The starting design was a 93-residue minibinder, modelled with an extended loop and its second helix lying against the strands of its target, a PRC-barrel domain containing protein from Streptomyces. Every structure and outcome here reflects what a prediction model computed, and none was measured at the bench.

The target sequence was: METWEGTGAVTTGITLRWGRHELMGQLVTDPTTGRVGRLDGVLEHVARGAGRVLRVEAHMRPVDGSGVEWTADANALVPMTESS

The starting binder was: QRLYGFGLEVERASDLRRLSRPIDRHPGSEEARIAYIIVRRAVRLVIADPGATIEEKLAVLSRNGGRIALRIVIAETRDPARRRRARRALRRQ

Co-folded model of the target and the binder:
């Protein structure tokens, strides 16, 4: 039984865990919004007791310095190859 | 991964205290950056829980995440009443 004293919302059967992604640190496109950003991190939502990964949340940072971060489905990201 | 043995997982609110340490101790480090991302998501999950009042949520965050967790609530909420309550809790820290 979860209680708020020590088990708040983060105990709803989920562990939050830092994940890996092949595009970590690179510019990527989020195809659901068309936005381009740097892949700043990947956070896995893992079912309690280890472990089935339920969701992989990409944390995106704009390259233009706006500072407005967003999240996306890490499995949907497309690498952005710069050419000029 | 370059980071291991630092408790970079969160299952319960008390884990927030452990993750706050690198943010305070080494604020420019990779470990602190990762810890902050995890803490921010955890705070959002606490706030989104429909099973608790805002007072219960803020008490849990204040007790376990301290100033870092409360500052995240203040920065991200769009509800002025919630922001005022989070600021009050922050002043008590």
């Amino acid at each position: 039984m979860e209680t708020w004293e020590g088990t708040g919302a983060v105990t709803t059967g989920i562990t939050l865990r830092w994940g890996r992604h092949e595009l970590m640190g690179q510019l990527v496109t989020d195809p659901t919004t068309g936005r381009v950003g740097r892949l700043d991190g990947v956070l896995e939502h893992v079912a309690r007791g280890a472990g089935r990964v339920l969701r992989v949340e990409a944390h995106m940072r704009p390259v233009d310095g706006s500072g407005v971060e967003w999240t996306a489905d890490a499995n949907a990201l497309v690498p952005m190859t710069e050419s000029s | 991964q370059r980071l291991y043995g630092f408790g970079l997982e969160v299952e319960r609110a008390s884990d927030l205290r452990r993750l706050s340490r690198p943010i305070d101790r080494h604020p420019g480090s990779e470990e602190a950056r990762i810890a902050y991302i995890i803490v921010r998501r955890a705070v959002r999950l606490v706030i989104a829980d429909p099973g608790a009042t805002i007072e219960e949520k803020l008490a849990v965050l204040s007790r376990n995440g301290g100033r870092i967790a409360l500052r995240i609530v203040i920065a991200e909420t769009r509800d002025p009443a919630r922001r005022r309550r989070a600021r009050r809790a922050l002043r008590r820290q």

In the binder's loop, Val10 made a backbone hydrogen bond with target Leu16. Along the second helix, Ile34 and Ile37 rested on target Trp18, while Arg33, Arg40 and Arg41 formed salt bridges with target Asp40, Glu69 and Glu57, respectively. Further along the binder, Val46, Ala52, Lys57 and Val60 gathered around target Trp4. Each candidate was made from the working design, the best up to that point, and compared with it.

The first candidate carried I38M, and given this mutation, the model expected greatly diminished binding. Ile38, in the binder's second helix, had only grazed target Leu16 and Leu43. With methionine the binder could not be placed reliably, so there were no new contacts to explain the loss. The starting design was retained.

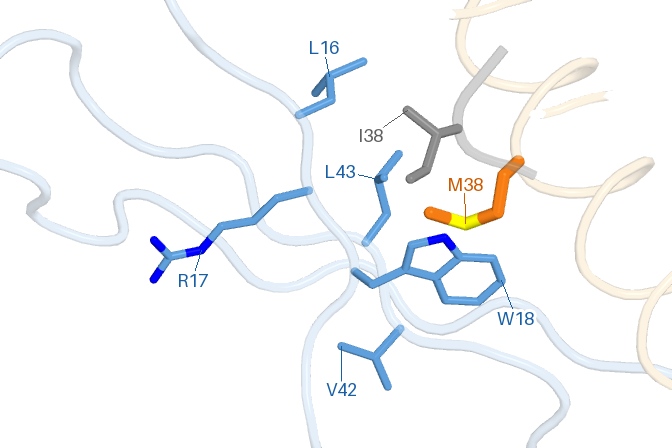
I38M is shown beside target Leu16, Trp18 and Leu43, with the old side chain gray, the new one orange and target residues blue. In every panel, a dashed line is a polar contact in that particular model; the text goes by what most predictions agree on, which may be fewer bonds.

With R41A in place, predicted binding was stronger than for the working design. Arg41, on the same helix, had lain across target Leu16 and Leu43 and paired with Glu57. Alanine gave up the salt bridge and only brushed the leucines, while binder Arg33 gained contact with target Arg61. Perhaps a bulky, charged residue cost more over this hydrophobic patch than its salt bridge repaid. R41A was kept.

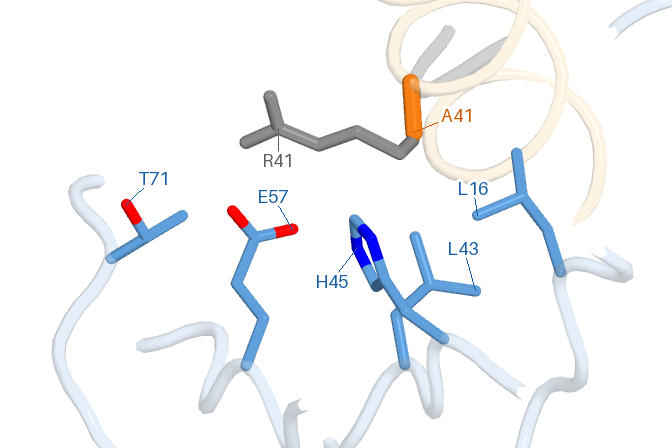
R41A is shown with target Leu16, Leu43 and Glu57.

Under A13P, the modelled interface became stronger. Ala13, in the binder's first helix, had made a backbone hydrogen bond with target Gly8. Proline, which has no amide hydrogen to donate, settled instead against target Glu2, Thr3 and Trp4. The binder shifted, bringing its Val10 and Leu16 onto that tryptophan and losing backbone bonds to target Val10 and Trp18. The new packing may have outweighed those losses, and A13P was carried forward.

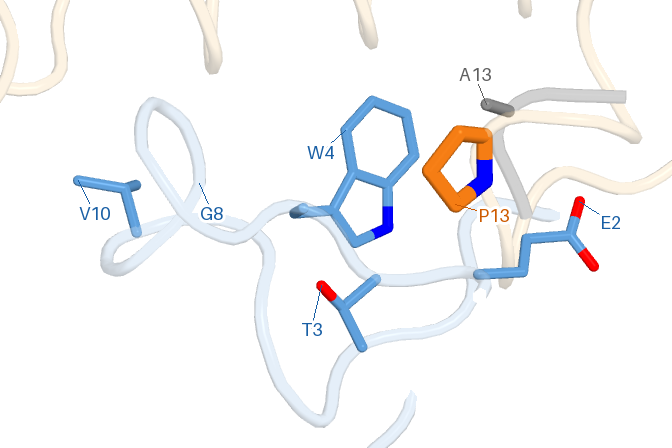
A13P is shown with target Glu2, Thr3, Trp4 and Gly8.

Given F6E, the model expected essentially unaltered binding. Phe6, in the binder's loop, had no lasting contact, and glutamate only skimmed target Trp18. Binder Leu8 regained its backbone bond to that tryptophan while binder Tyr4 lost its packing there, among other exchanges that apparently balanced out. Phenylalanine stayed.

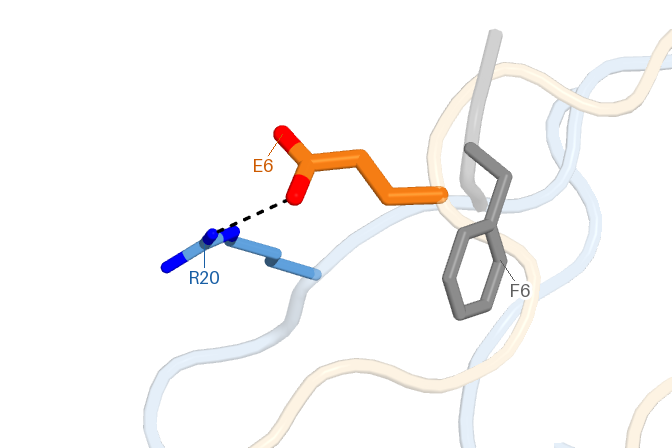
F6E is shown with target Arg20.

With P13N in place, computed binding was about the same as for the working design. Asparagine kept just a light touch on target Trp4, and the binder shifted again, with its Arg33 reaching target Glu69. Proline's close packing was therefore not the only way to do better than alanine here. The working design kept Pro13.

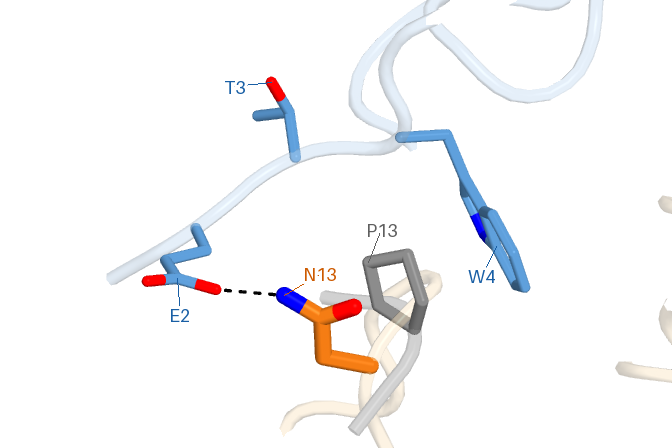
P13N is shown with target Glu2, Thr3 and Trp4.

Under I37Q, the predicted interface became weaker. Binder Ile37 had rested against target Trp18 and His59. Glutamine kept both contacts and added hydrogen bonds to target His59 and Glu69. A partly buried amide must give up its bonds to water, so the new ones probably did not make up for losing a hydrophobic side chain. The mutation was dropped.

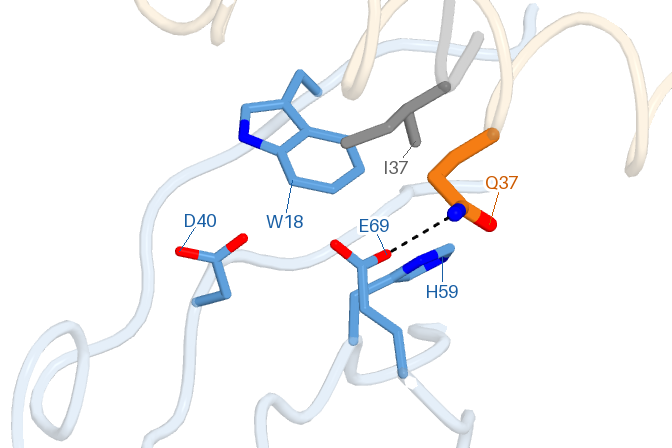
I37Q is shown with target Trp18, His59 and Glu69.

Given I38M, now on a design carrying Ala41 and Pro13, the model expected improved binding. Where isoleucine had leaned on target Leu16, methionine reached target Arg17, Trp18 and Leu43, and binder Leu8 recovered its backbone bond to Trp18. The same mutation had been very damaging in the starting design. Removing Arg41 may have made room, or the shifted pose may have, but no candidate separated the two. This time I38M was kept.

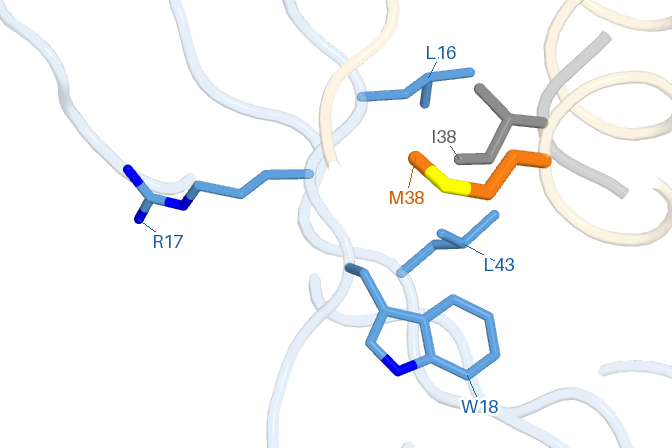
I38M is shown with target Leu16, Arg17, Trp18 and Leu43.

With R40K in place, predicted binding was far weaker than for the working design. Arg40, on the binder's second helix, had formed a salt bridge with target Glu69, whereas lysine found no stable partner. Binder Ile37 also lost contact with target Asp40. Since the charge was unchanged, arginine's longer reach and broad guanidinium group were probably what mattered. Arginine stayed.

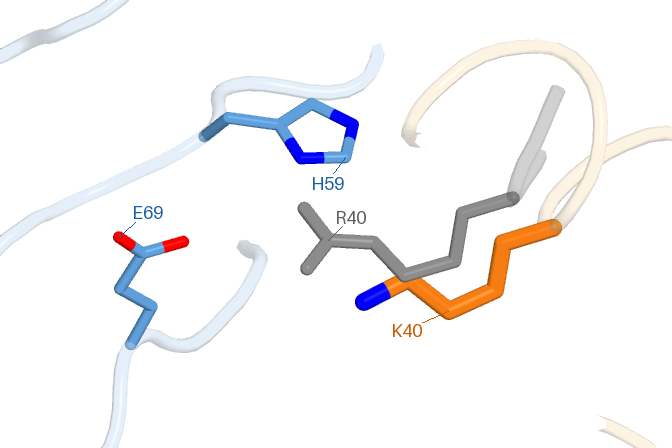
R40K is shown with target His59 and Glu69.

Under E9T, the computed interface became weaker. Threonine lay against target Thr15 and Arg17, just as Glu9 of the binder's loop had. Binder Gly7 gained a backbone bond to target Trp18, while the second helix lost contacts with target Asp40. Removing a negative charge beside target Arg17 may have hurt, although no salt bridge had been modelled there. E9T was set aside.

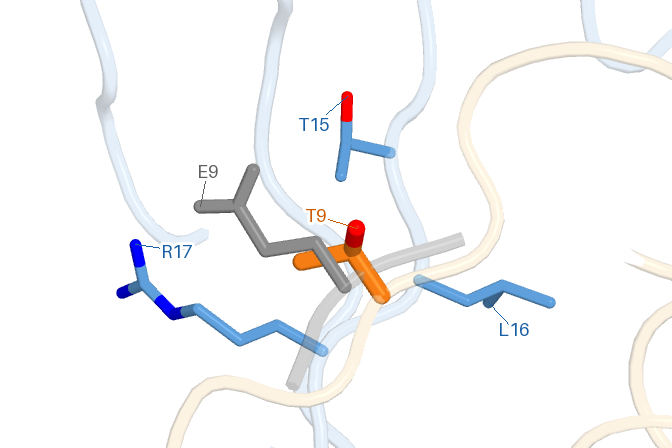
E9T is shown with target Thr15, Leu16 and Arg17.

Given R12K, the model expected little change in binding. Arg12, in the binder's loop, had made glancing contact with target Glu2 and Trp4, and lysine sat more fully against Glu2. This arginine had no salt bridge to lose, which may explain why the swap was tolerated here. It was not adopted.

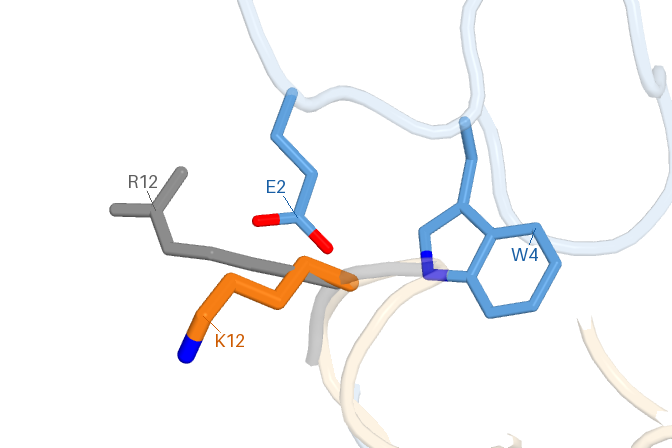
R12K is shown with target Glu2 and Trp4.

With I37A in place, modelled binding was weaker than for the working design. Binder Ile37 had spanned target Trp18, Asp40 and His59, but alanine reached only the tryptophan. Together with the glutamine result, this suggested that the position needed both bulk and hydrophobic character. Isoleucine remained.

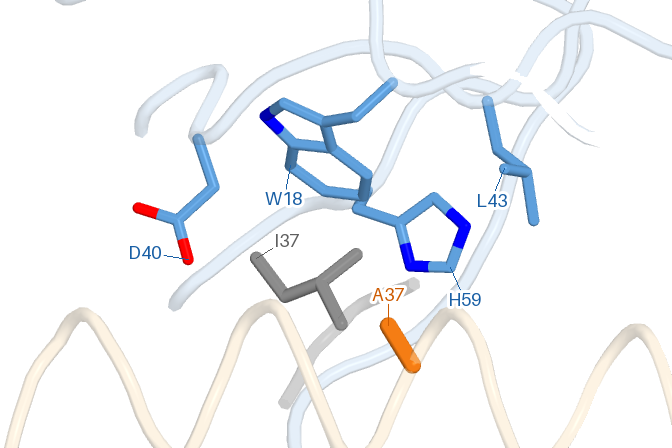
I37A is shown with target Trp18, Asp40 and His59.

Under V46L, the predicted interface became neither stronger nor weaker. Val46, late in the binder's second helix, had touched target Trp4. Leucine instead brushed target Ala9 and Val10, and binder Val60 picked up target Thr7. It looked like an even trade of modest contacts, and valine stayed.

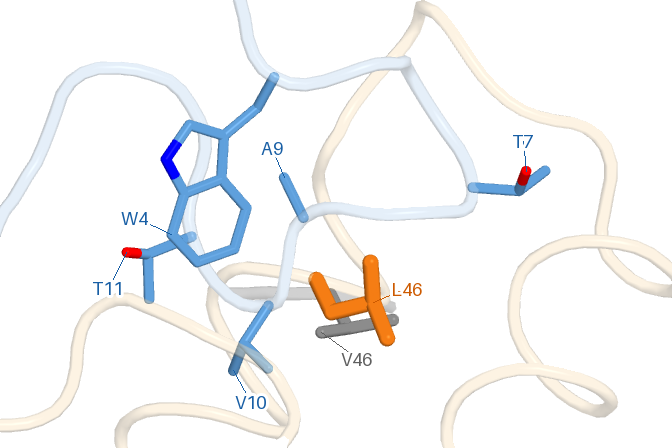
V46L is shown with target Trp4, Thr7, Ala9 and Val10.

Given E9V, the model expected diminished binding. Valine met target Thr15 and Arg17 as glutamate had, so the contacts alone did not explain the drop. Valine and threonine are both short, uncharged and branched near the backbone, and any of those traits could have been responsible. The binder kept Glu9.

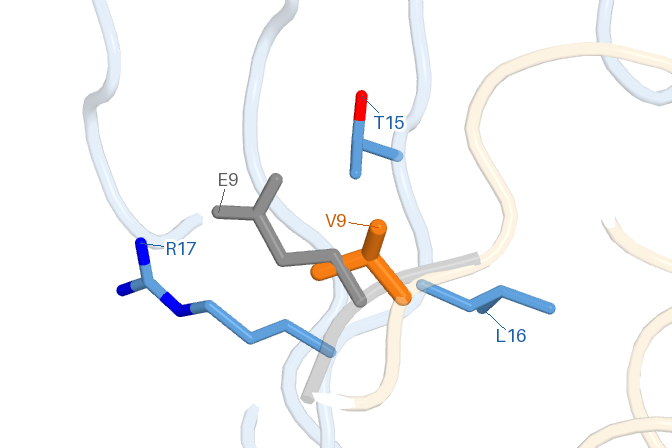
E9V is shown with target Thr15, Leu16 and Arg17.

With I34P in place, predicted binding was stronger than for the working design. Both residues sat against target Trp18, and the differences appeared elsewhere. Binder Tyr4 gained packing and a backbone hydrogen bond with Trp18, and binder Glu11 met target Thr15, while some contacts with target Trp4, Arg17 and Asp40 were lost. Proline can be tolerated early in a helix, and here it may have helped the neighbouring loop settle. I34P joined the working design.

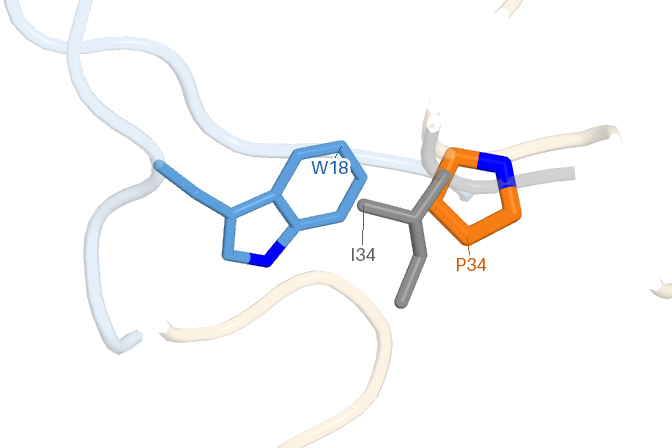
I34P is shown with target Trp18.

Under V10F, the modelled interface stayed about as strong. Binder Val10 had touched target Trp4, whereas phenylalanine lay against target Leu16, and a few other binder contacts slipped. Both residues made the backbone hydrogen bond with target Leu16, which may have mattered more than the side chain. Valine was retained.

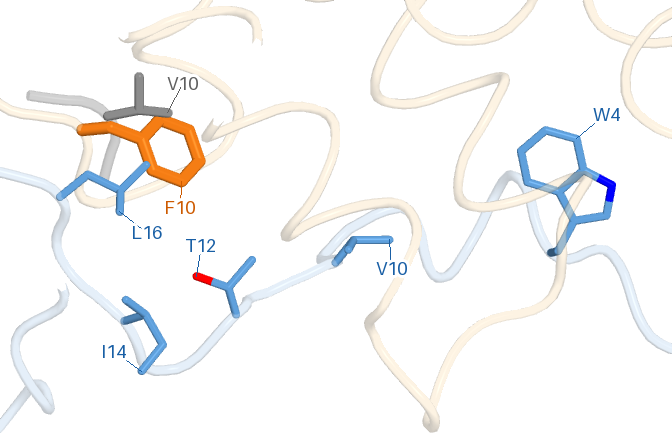
V10F is shown with target Trp4, Ile14 and Leu16.

Given R2P, the model expected much the same binding. Arg2, near the binder's amino terminus, had only grazed target Met24, and proline made no consistent contact. There seemed to be little to lose at this edge of the interface, and the working design was unchanged.

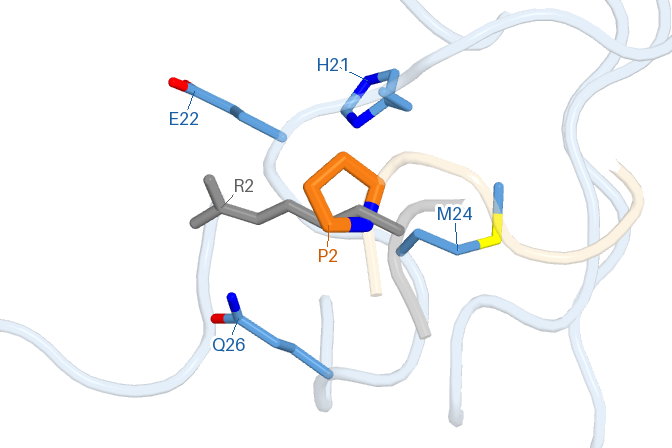
R2P is shown with target His21, Glu22, Met24 and Gln26.

With A41E in place, computed binding was weaker than for the working design. Glutamate pressed onto target Leu16 and Leu43, which alanine had scarcely met, and brought its negative charge close to target Glu57. Binder Tyr4 and Leu8 lost their hydrogen bonds to target Trp18. Repulsion may have contributed, but arginine had also fared worse than alanine, suggesting that a larger residue of either charge fitted poorly. Alanine stayed.

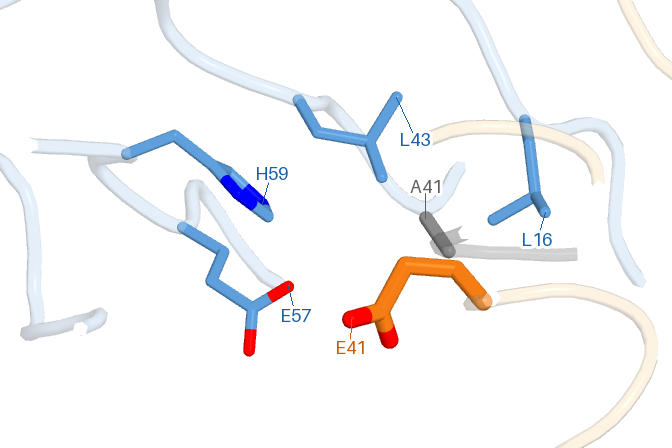
A41E is shown with target Leu16, Leu43 and Glu57.

Under R85A, the predicted interface neither gained nor lost strength. This position lay in the binder's fifth helix, where neither arginine nor alanine engaged the target. The mutation was not carried forward.

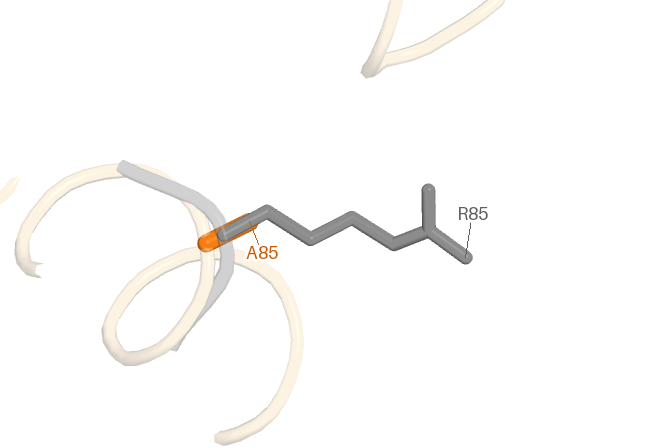
R85A is shown with no target residue near enough to draw.

The best design overall carried A13P, I34P, I38M and R41A. Its interface was modelled with confidence, and it was predicted to bind far better than the start.

Its sequence was: QRLYGFGLEVERPSDLRRLSRPIDRHPGSEEARPAYIMVRAAVRLVIADPGATIEEKLAVLSRNGGRIALRIVIAETRDPARRRRARRALRRQ

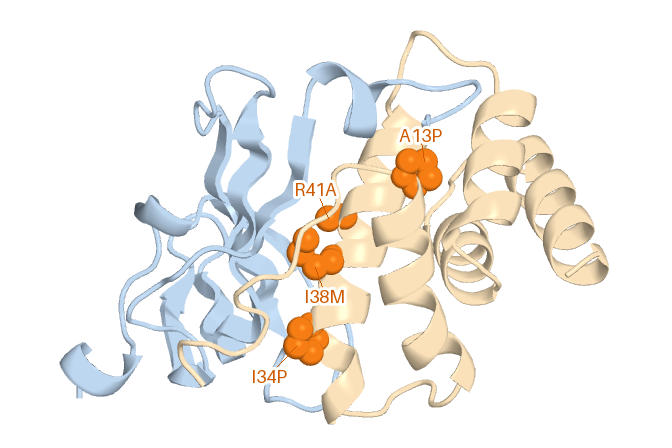
The whole final complex is shown with the target pale blue, the binder pale orange and the side chains that differ from the start as orange spheres.

Taken together, the predictions favored a binder that covered the target's Leu16, Trp18, Leu43 and His59 with a largely hydrophobic helix face. On the binder, that meant proline at 34, the nonpolar bulk of isoleucine at 37, a small alanine at 41 and, once Pro13 and Ala41 were present, methionine at 38. Beside this patch, they strongly favored arginine at 40, paired with target Glu69. The binder's loop held target Trp18 and Leu16 through the backbones of Leu8 and Val10, with glutamate preferred at 9. Near target Trp4, proline or asparagine served at binder position 13.

The predictions argued against lysine at binder position 40, a small or polar residue at 37, a long charged one at 41, and threonine or valine at 9. They were indifferent to the mutations tried at 2, 6, 10, 12, 46 and 85. On this target, they favored a well-fitted hydrophobic patch over extra hydrogen bonds or salt bridges made from within it, with charge pairing kept to its rim.